# A nanobody at the surface of Rpo5

The target was Rpo5, a subunit of DNA-directed RNA polymerase, and the starting design was a nanobody of 116 residues.

Target sequence: MTQELLQNKLVPWHEIVLAPEKDQILKKYGLSQDRLPQLLRDDPIVQALEANRGDLIRIIRNSPTAGMSTYYRIVE

Starting design: QLQLVESGGGLVQAGGSMRLSCAASGTFTFDVWGWHRQAPGKQRELVAKISDGGTDYDDSVKGRFTISRDNTKNTVYLQMNSLKVEDTAVYYCAAELYRPLPLRYWGQGTQVTVSS

Predicted starting complex, target first:
């Protein structure tokens, strides 16, 4: 394993959740879009993803000690 | 906004073949392409991936599916042979960048239905 590959495993992945899956996730977990933490339009993550207002961003963190964690943010 | 667009899905009889394509808009050169699938009531699972380091396949599809790419068209393919009913799923392409941040993009999905 290269150090670059190890770095990629330690740094969270960011992705846009497309609309059909977005609705399923919010319903499944009882999440209200209004209650999610927000990312501002000028956030570097939003700019790099080319995300739009209202997009659901999934953040996947794989910690060696805590395991896999999934977080959600909404683009304002 | 960058989009990944899958094509090639549909209905096929068991034992048949199908080829999926996924093209990305824009000018990014991705580090990794992947195909994932999600059967009803199941979690999305990785089927195949391709990078400069080679290819990797889920055990359930080895020898039957082949992932390939054409960097000049910014497109990834999945050739599926000897299809089984259990291959029925929505197939999603994914594309990943490592820099400047680890980013992953998904397509909207294309339905593959294998009838007996």
């Amino acid at each position: 394993m290269t150090q670059e590959l190890l770095q990629n495993k330690l740094v969270p992945w960011h992705e846009i959740v497309l609309a059909p899956e977005k609705d399923q996730i919010l319903k499944k977990y009882g999440l209200s879009q209004d209650r999610l933490p927000q990312l501002l339009r000028d956030d570097p993550i939003v700019q790099a993803l080319e995300a739009n207002r209202g997009d659901l961003i999934r953040i996947i963190r794989n910690s060696p000690t805590a395991g896999m964690s999934t977080y959600y943010r909404i683009v304002e | 906004q960058l989009q990944l667009v899958e094509s090639g899905g549909g209905l096929v009889q068991a034992g048949g073949s199908m080829r999926l394509s996924c093209a990305a808009s824009g000018t990014f050169t991705f580090d990794v392409w992947g195909w994932h699938r999600q059967a009803p009531g199941k979690q999305r699972e990785l089927v195949a991936k391709i990078s400069d380091g080679g290819t990797d396949y889920d055990d359930s599809v080895k020898g039957r599916f082949t992932i390939s790419r054409d960097n000049t068209k910014n497109t990834v393919y999945l050739q599926m042979n000897s299809l089984k009913v259990e291959d029925t799923a929505v197939y999603y392409c994914a594309a990943e960048l490592y820099r400047p941040l680890p980013l992953r993009y998904w397509g909207q999905g294309t339905q593959v239905t294998v009838s007996s």

Every structure and every verdict on binding below came from prediction, not measurement. Residues are numbered sequentially along each chain, without an antibody numbering scheme.

The nanobody sat on the target mainly through CDR3, its third hypervariable loop. Binder P102 and R104 formed main-chain hydrogen bonds with the backbone of H14, in a target strand. On either side of H14, target W13 lay against binder E96, Y98 and P102, while target E15 formed a salt bridge with binder R104 and a hydrogen bond with framework W106. Binder L103 and Y105 met a target helix at A48 and L49. From the framework, Q1, R44 and Q108 reached target N52, E21 and L18, respectively.

Each candidate was made from the best design so far, called the parent, and ranked against it.

## 1. R to K at position 104

If tested, the candidate with R to K at position 104 should come out behind the parent. In the parent, this CDR3 arginine bonded to the backbone of target H14 and paired with target E15. Lysine kept the positive charge, yet the candidate could not be placed reliably on the target. Arginine's flat guanidinium group, which can offer a carboxylate two hydrogen bonds, may have mattered beyond its charge.

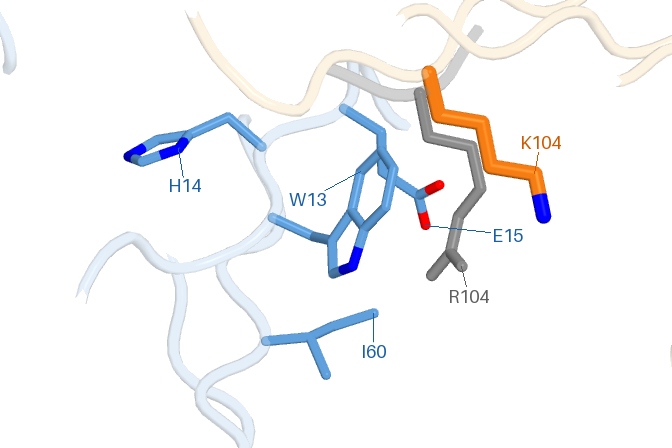
R to K at position 104 near target W13, H14 and E15, with the old side chain gray, the new one orange and target residues blue. Dashes in these pictures mark polar contacts in a single prediction; the text counts only contacts that most of the models share.

## 2. E to I at position 96

The replacement of E with I at position 96 appeared detrimental to predicted binding. The glutamate, early in CDR3, had rested against target W13. A hydrophobic side chain might seem a natural partner for that ring, but the isoleucine candidate had no dependable binding geometry, and E96 stayed.

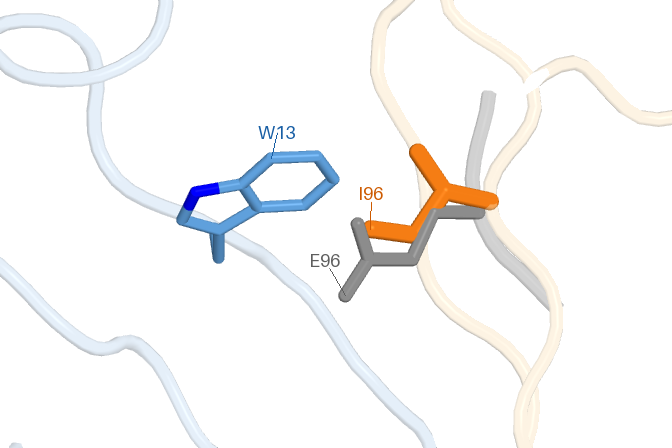
E to I at position 96 beside target W13, with the candidate laid onto the parent's pose.

## 3. Y to Q at position 98

Compared with the parent, Y to Q at position 98 was predicted to reduce affinity. The CDR3 tyrosine had lain against target N8 and W13, whereas the glutamine candidate's placement was uncertain. The loss of a broad aromatic face beside the tryptophan was a plausible cause.

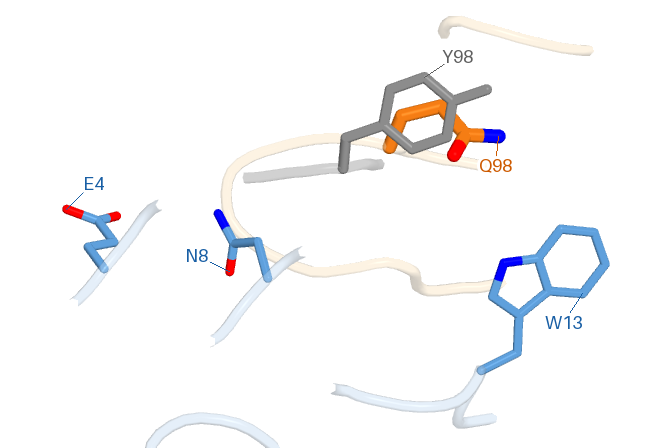
Y to Q at position 98, with target E4, N8 and W13.

## 4. Y to F at position 105

Following Y to F at position 105, the nanobody was expected to bind more strongly. The CDR3 tyrosine had touched target L49 and formed a hydrogen bond to the backbone of target A48. Phenylalanine gave up that bond and kept the leucine contact. A partly buried hydroxyl must shed water, and here its bond perhaps did not repay the cost. This candidate became the parent.

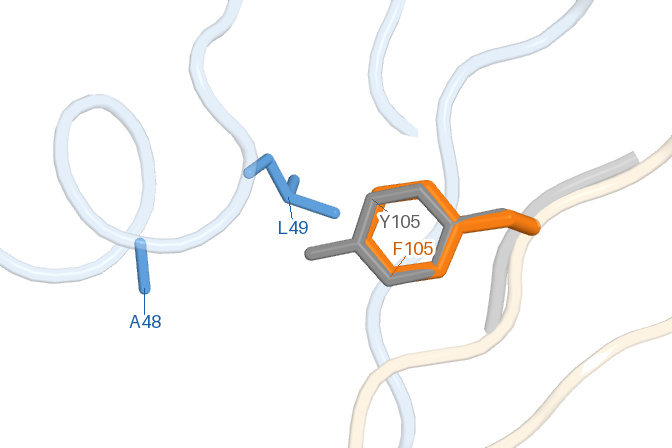
Y to F at position 105, with target A48 and L49.

## 5. P to H at position 102 and R to K at position 104

Engineered into the parent, P to H at position 102 and R to K at position 104 loosened modelled binding. The proline had sat against target V11 and W13, and the arginine had paired with target E15. No trustworthy arrangement emerged for the candidate. The lysine had already been unfavorable alone, so the histidine's own effect remained unknown.

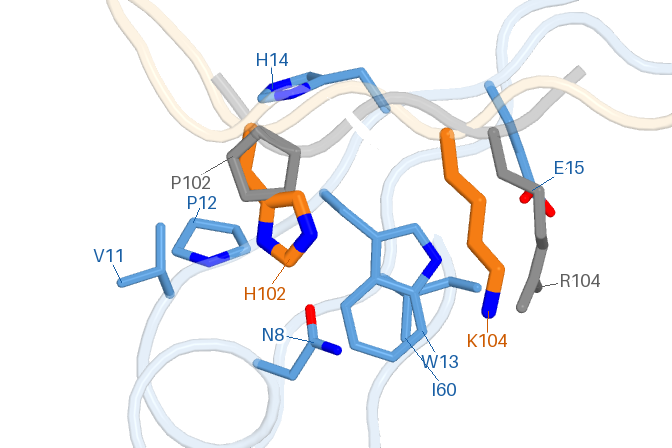
P to H at position 102 and R to K at position 104, with target V11, W13, H14 and E15.

## 6. E to I at position 96

Were E to I at position 96 tested with F105 in place, it should come out far behind the parent. Once more, replacing the glutamate beside target W13 left the complex poorly defined. The change at position 105 had not made isoleucine acceptable.

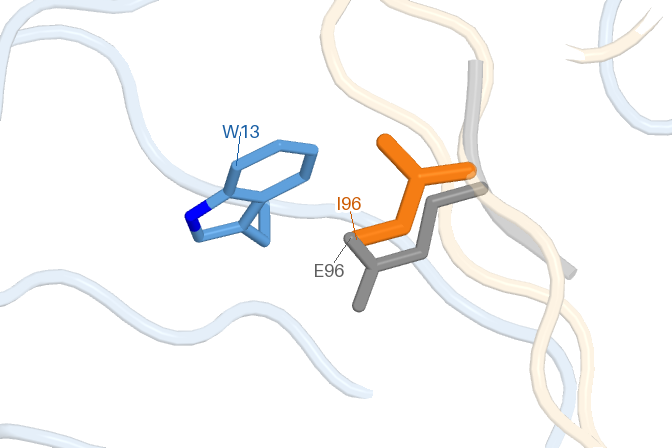
E to I at position 96, with target W13.

## 7. E to M at position 96 and R to K at position 104

Together, E to M at position 96 and R to K at position 104 appeared highly detrimental to computed binding. The pair altered partners of both target W13 and target E15, and no new contacts could be assigned with confidence. Both replacements may have contributed, but methionine was never examined alone.

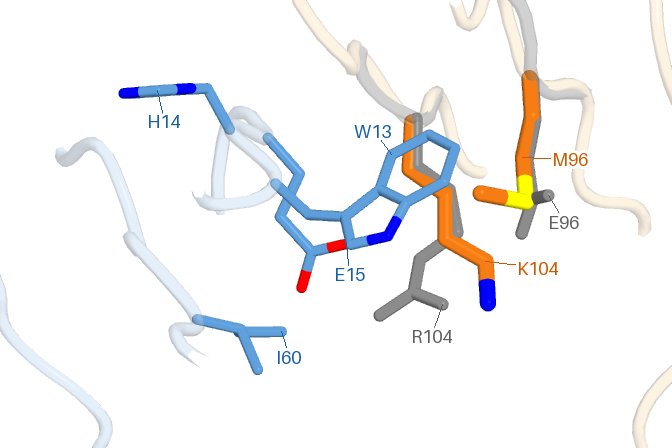
E to M at position 96 and R to K at position 104, laid onto the parent's pose near target W13, H14 and E15.

## 8. R to N at position 104

Relative to the parent, R to N at position 104 was predicted to reduce affinity greatly. Asparagine, short and neutral, could not reproduce the salt bridge to target E15, and the candidate found no convincing seat. Polarity alone seemed insufficient here.

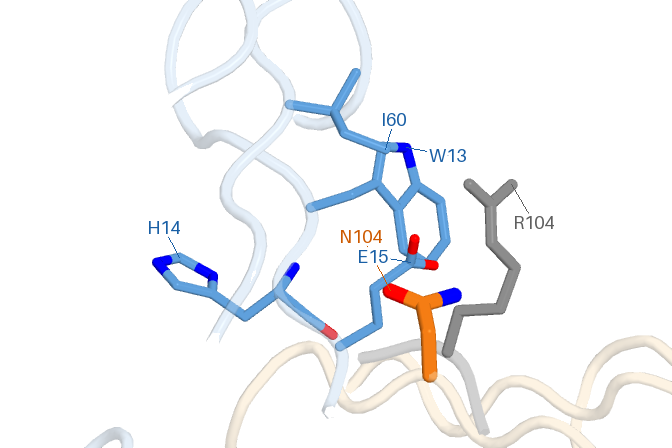
R to N at position 104, laid onto the parent's pose near target W13, H14 and E15.

## 9. P to R at position 102

After P to R at position 102, the nanobody was predicted to bind more strongly. Arginine kept the proline's contacts with target V11 and W13 and its main-chain bond with target H14. It added a hydrogen bond to the V11 backbone and another from its own backbone to H14. Elsewhere, binder L101 exchanged target H14 for I45, and binder F28 lost contact with target E50.

Unlike proline, arginine has a backbone NH and a long side chain tipped with hydrogen-bond donors, which probably suited this stretch of target loop and strand. R102 was carried forward alongside F105.

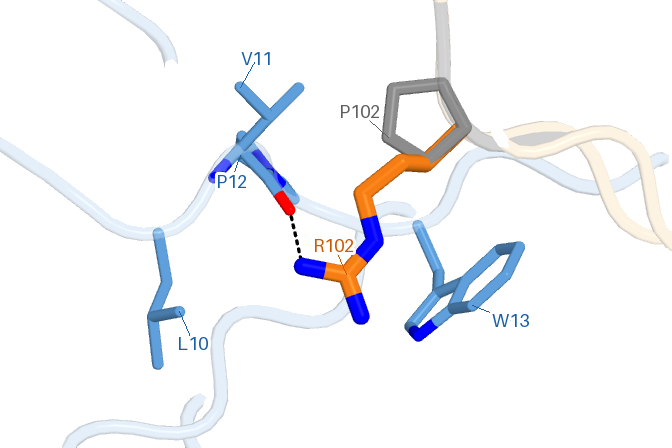
P to R at position 102, with target L10, V11, P12 and W13.

## 10. E to F at position 96

Introduced into the new parent, E to F at position 96 sharply loosened predicted binding. Phenylalanine lay against target W13 just as glutamate had, so the contacts did not explain the loss. Merely touching the tryptophan was apparently not enough.

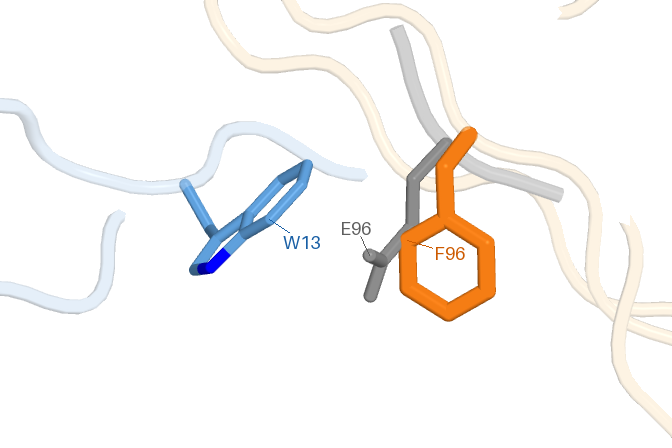
E to F at position 96, with target W13.

## 11. L to M at position 97

If tested, L to M at position 97 should fall behind the parent. Either residue at this CDR3 position only grazed target W13. In the framework, Q1 gained a contact with target E50, while Q108 lost its contact with target L18. The effect may have been indirect, transmitted through the shape of the loop.

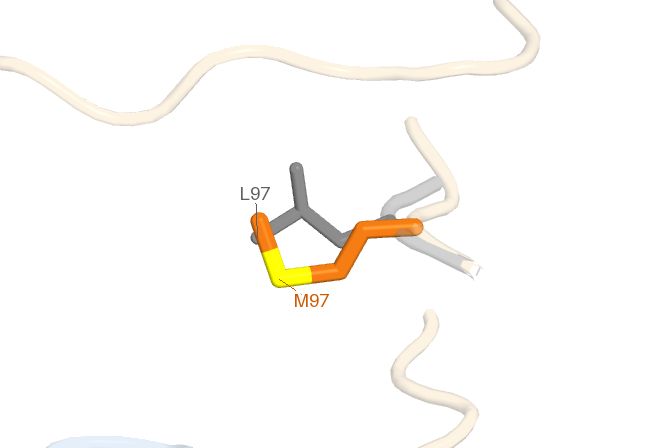
L to M at position 97, with no target residue close enough to be drawn.

## 12. R to W at position 102 and R to L at position 104

The combination of R to W at position 102 and R to L at position 104 appeared severely detrimental to modelled binding. It removed the side chains that had bonded to the target's V11 backbone and E15 carboxylate, and the candidate could not be positioned with confidence. Hydrophobic groups probably served those polar partners poorly, although the two effects could not be separated.

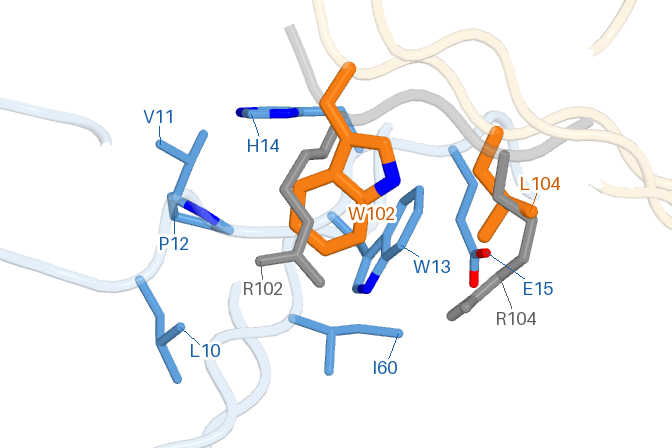
R to W at position 102 and R to L at position 104, laid onto the parent's pose near target V11, W13, H14 and E15.

## 13. E to N at position 96

Compared with the parent, E to N at position 96 was predicted to lower affinity steeply. Where glutamate had met target W13, the shorter, neutral asparagine gave no reliable complex. Aliphatic, aromatic and polar replacements had now all lost ground. Glutamate's charge and reach may have helped organize CDR3, though its target contact did not establish this.

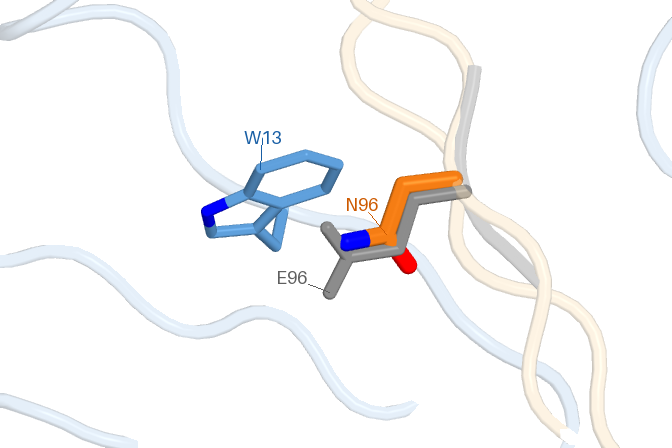
E to N at position 96, with target W13.

## 14. L to Y at position 101 and R to K at position 102

Following L to Y at position 101 and R to K at position 102, the nanobody was expected to bind more strongly. The CDR3 leucine had touched target I45, and the larger tyrosine covered both P44 and I45 on the helix. Lysine retained the contacts with target V11 and W13 and the backbone pairing with H14. It lost the additional bond to H14 but hydrogen-bonded to the backbone of target N8 as well as V11.

Wider helix coverage, the new hydrogen bond or both could have accounted for the gain. The two replacements passed into the parent together.

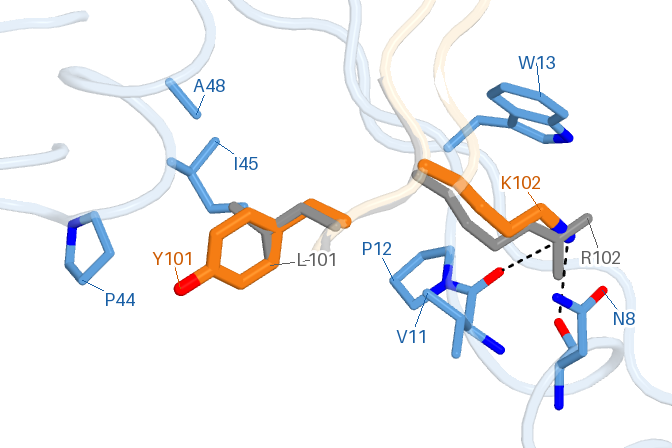
L to Y at position 101 and R to K at position 102, with target N8, V11, W13, P44 and I45.

## 15. R to Y at position 104

Built into this parent, R to Y at position 104 greatly loosened computed binding. The arginine had lain against target W13 and E15 while maintaining its salt bridge, whereas the tyrosine candidate's orientation was unresolved. An aromatic ring apparently could not stand in for a cation beside an indole and a carboxylate.

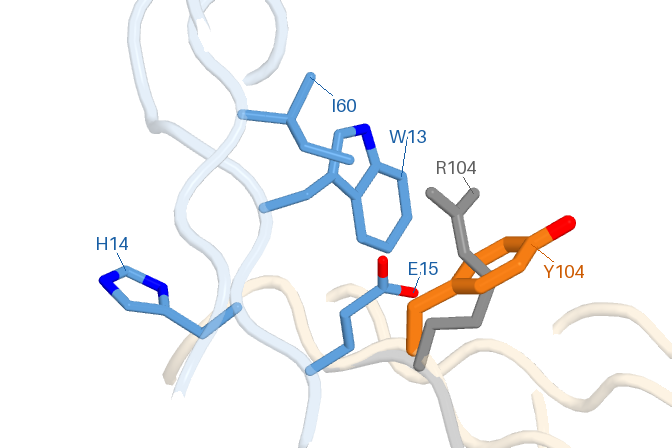
R to Y at position 104, with target W13, H14 and E15.

## 16. K to G at position 102

In a test, K to G at position 102 should come out far behind the parent. Glycine still bonded to target H14 through its main chain, but the lysine's contacts with target N8, V11 and W13 vanished. Binder R104 also lost touch with W13, and a new hydrogen bond from binder S51 to target E4 did not compensate. The missing side chain, perhaps with added loop flexibility, was the likely cause.

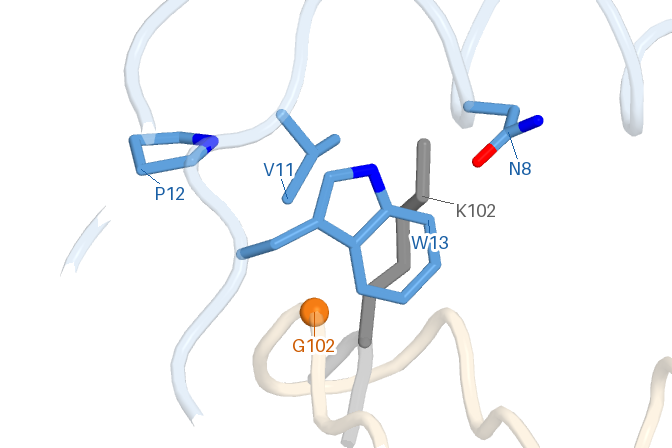
K to G at position 102, with target N8, V11, P12 and W13.

## 17. L to K at position 103 and F to W at position 105

Jointly, L to K at position 103 and F to W at position 105 appeared strongly detrimental to predicted binding. The CDR3 leucine had covered target A48 and L49, with the phenylalanine also against L49. The candidate had no well-supported placement. A charge on this nonpolar patch, an oversized ring or both may have been responsible.

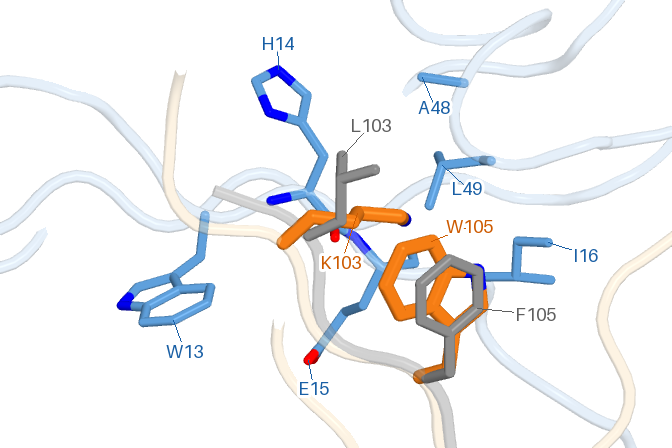
L to K at position 103 and F to W at position 105, laid onto the parent's pose near target H14, I16, A48 and L49.

## 18. F to V at position 105

Set against the parent, F to V at position 105 was predicted to reduce affinity. Phenylalanine had reached target L49, but valine, presumably too short, made no lasting target contact. The binder's N terminus also changed partners: Q1 gained contacts with target I16 and E50, and the backbone of L2 bonded to target L49 instead of E50. F105 was retained.

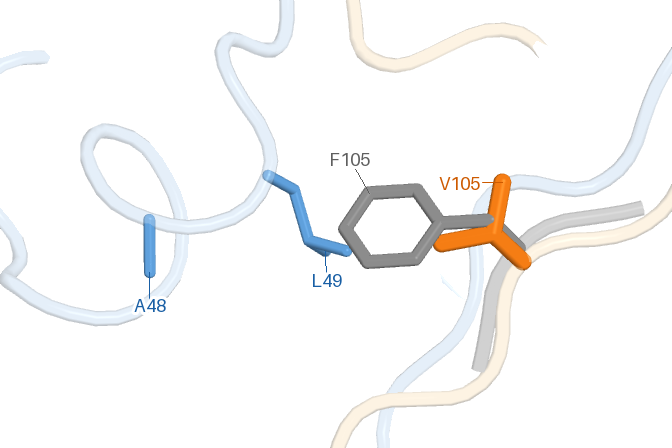
F to V at position 105, with target A48 and L49.

## 19. R to A at position 104

After R to A at position 104, the nanobody was expected to bind much more weakly. Alanine preserved the main-chain bond with target H14 but lost the salt bridge to target E15 and the packing against W13 and E15. Because the backbone pairing survived, the result pointed to the arginine side chain itself.

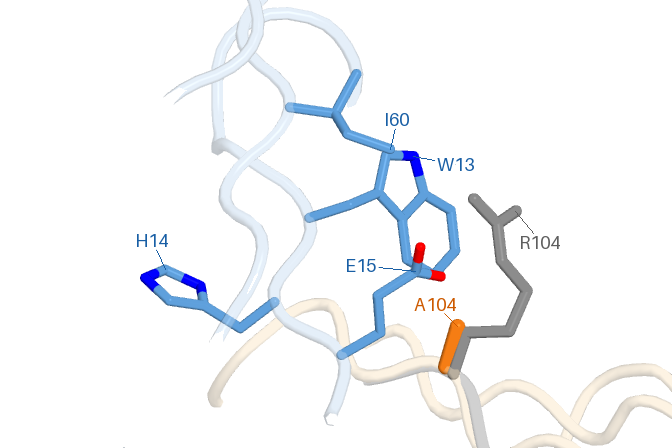
R to A at position 104, with target W13, H14 and E15.

## The resulting design and the target's preferences

Candidate 14 ranked highest, carrying L to Y at position 101, P to K at position 102 and Y to F at position 105 relative to the start. Its predicted binding was far better than that of the starting design, and its interface was modelled with moderate confidence.

Final design: QLQLVESGGGLVQAGGSMRLSCAASGTFTFDVWGWHRQAPGKQRELVAKISDGGTDYDDSVKGRFTISRDNTKNTVYLQMNSLKVEDTAVYYCAAELYRPYKLRFWGQGTQVTVSS

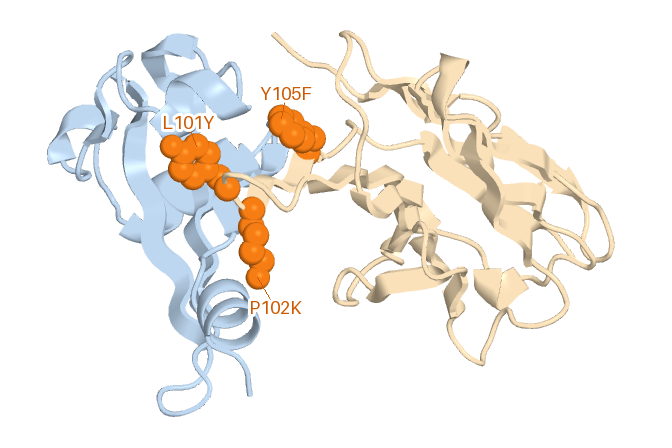
The whole final complex, with the target pale blue, the binder pale orange and the side chains that differ from the start as orange spheres.

The predictions favored a CDR3 that paired its backbone with target H14 and engaged both the strand and the nearby helix. Along the strand, they called for arginine at binder position 104, opposite target E15, and for glutamate at 96 and tyrosine at 98 beside target W13. Binder position 102 did best with a long, positively charged side chain, lysine or arginine, able to lie along target V11 and W13 and donate hydrogen bonds to the target loop's backbone.

At the helix, they favored nonpolar contact: phenylalanine at binder position 105 against target L49, in preference to tyrosine or valine. Leucine at 103 and tyrosine at 101 completed the coverage, although neither position was varied alone. The changes to avoid, by these predictions, were replacing binder R104, even with lysine, exchanging E96 for an uncharged residue, removing the side chain at 102, and giving up the ring at 98 or 105. Even binder L97, which scarcely met the target, was better kept than changed to methionine.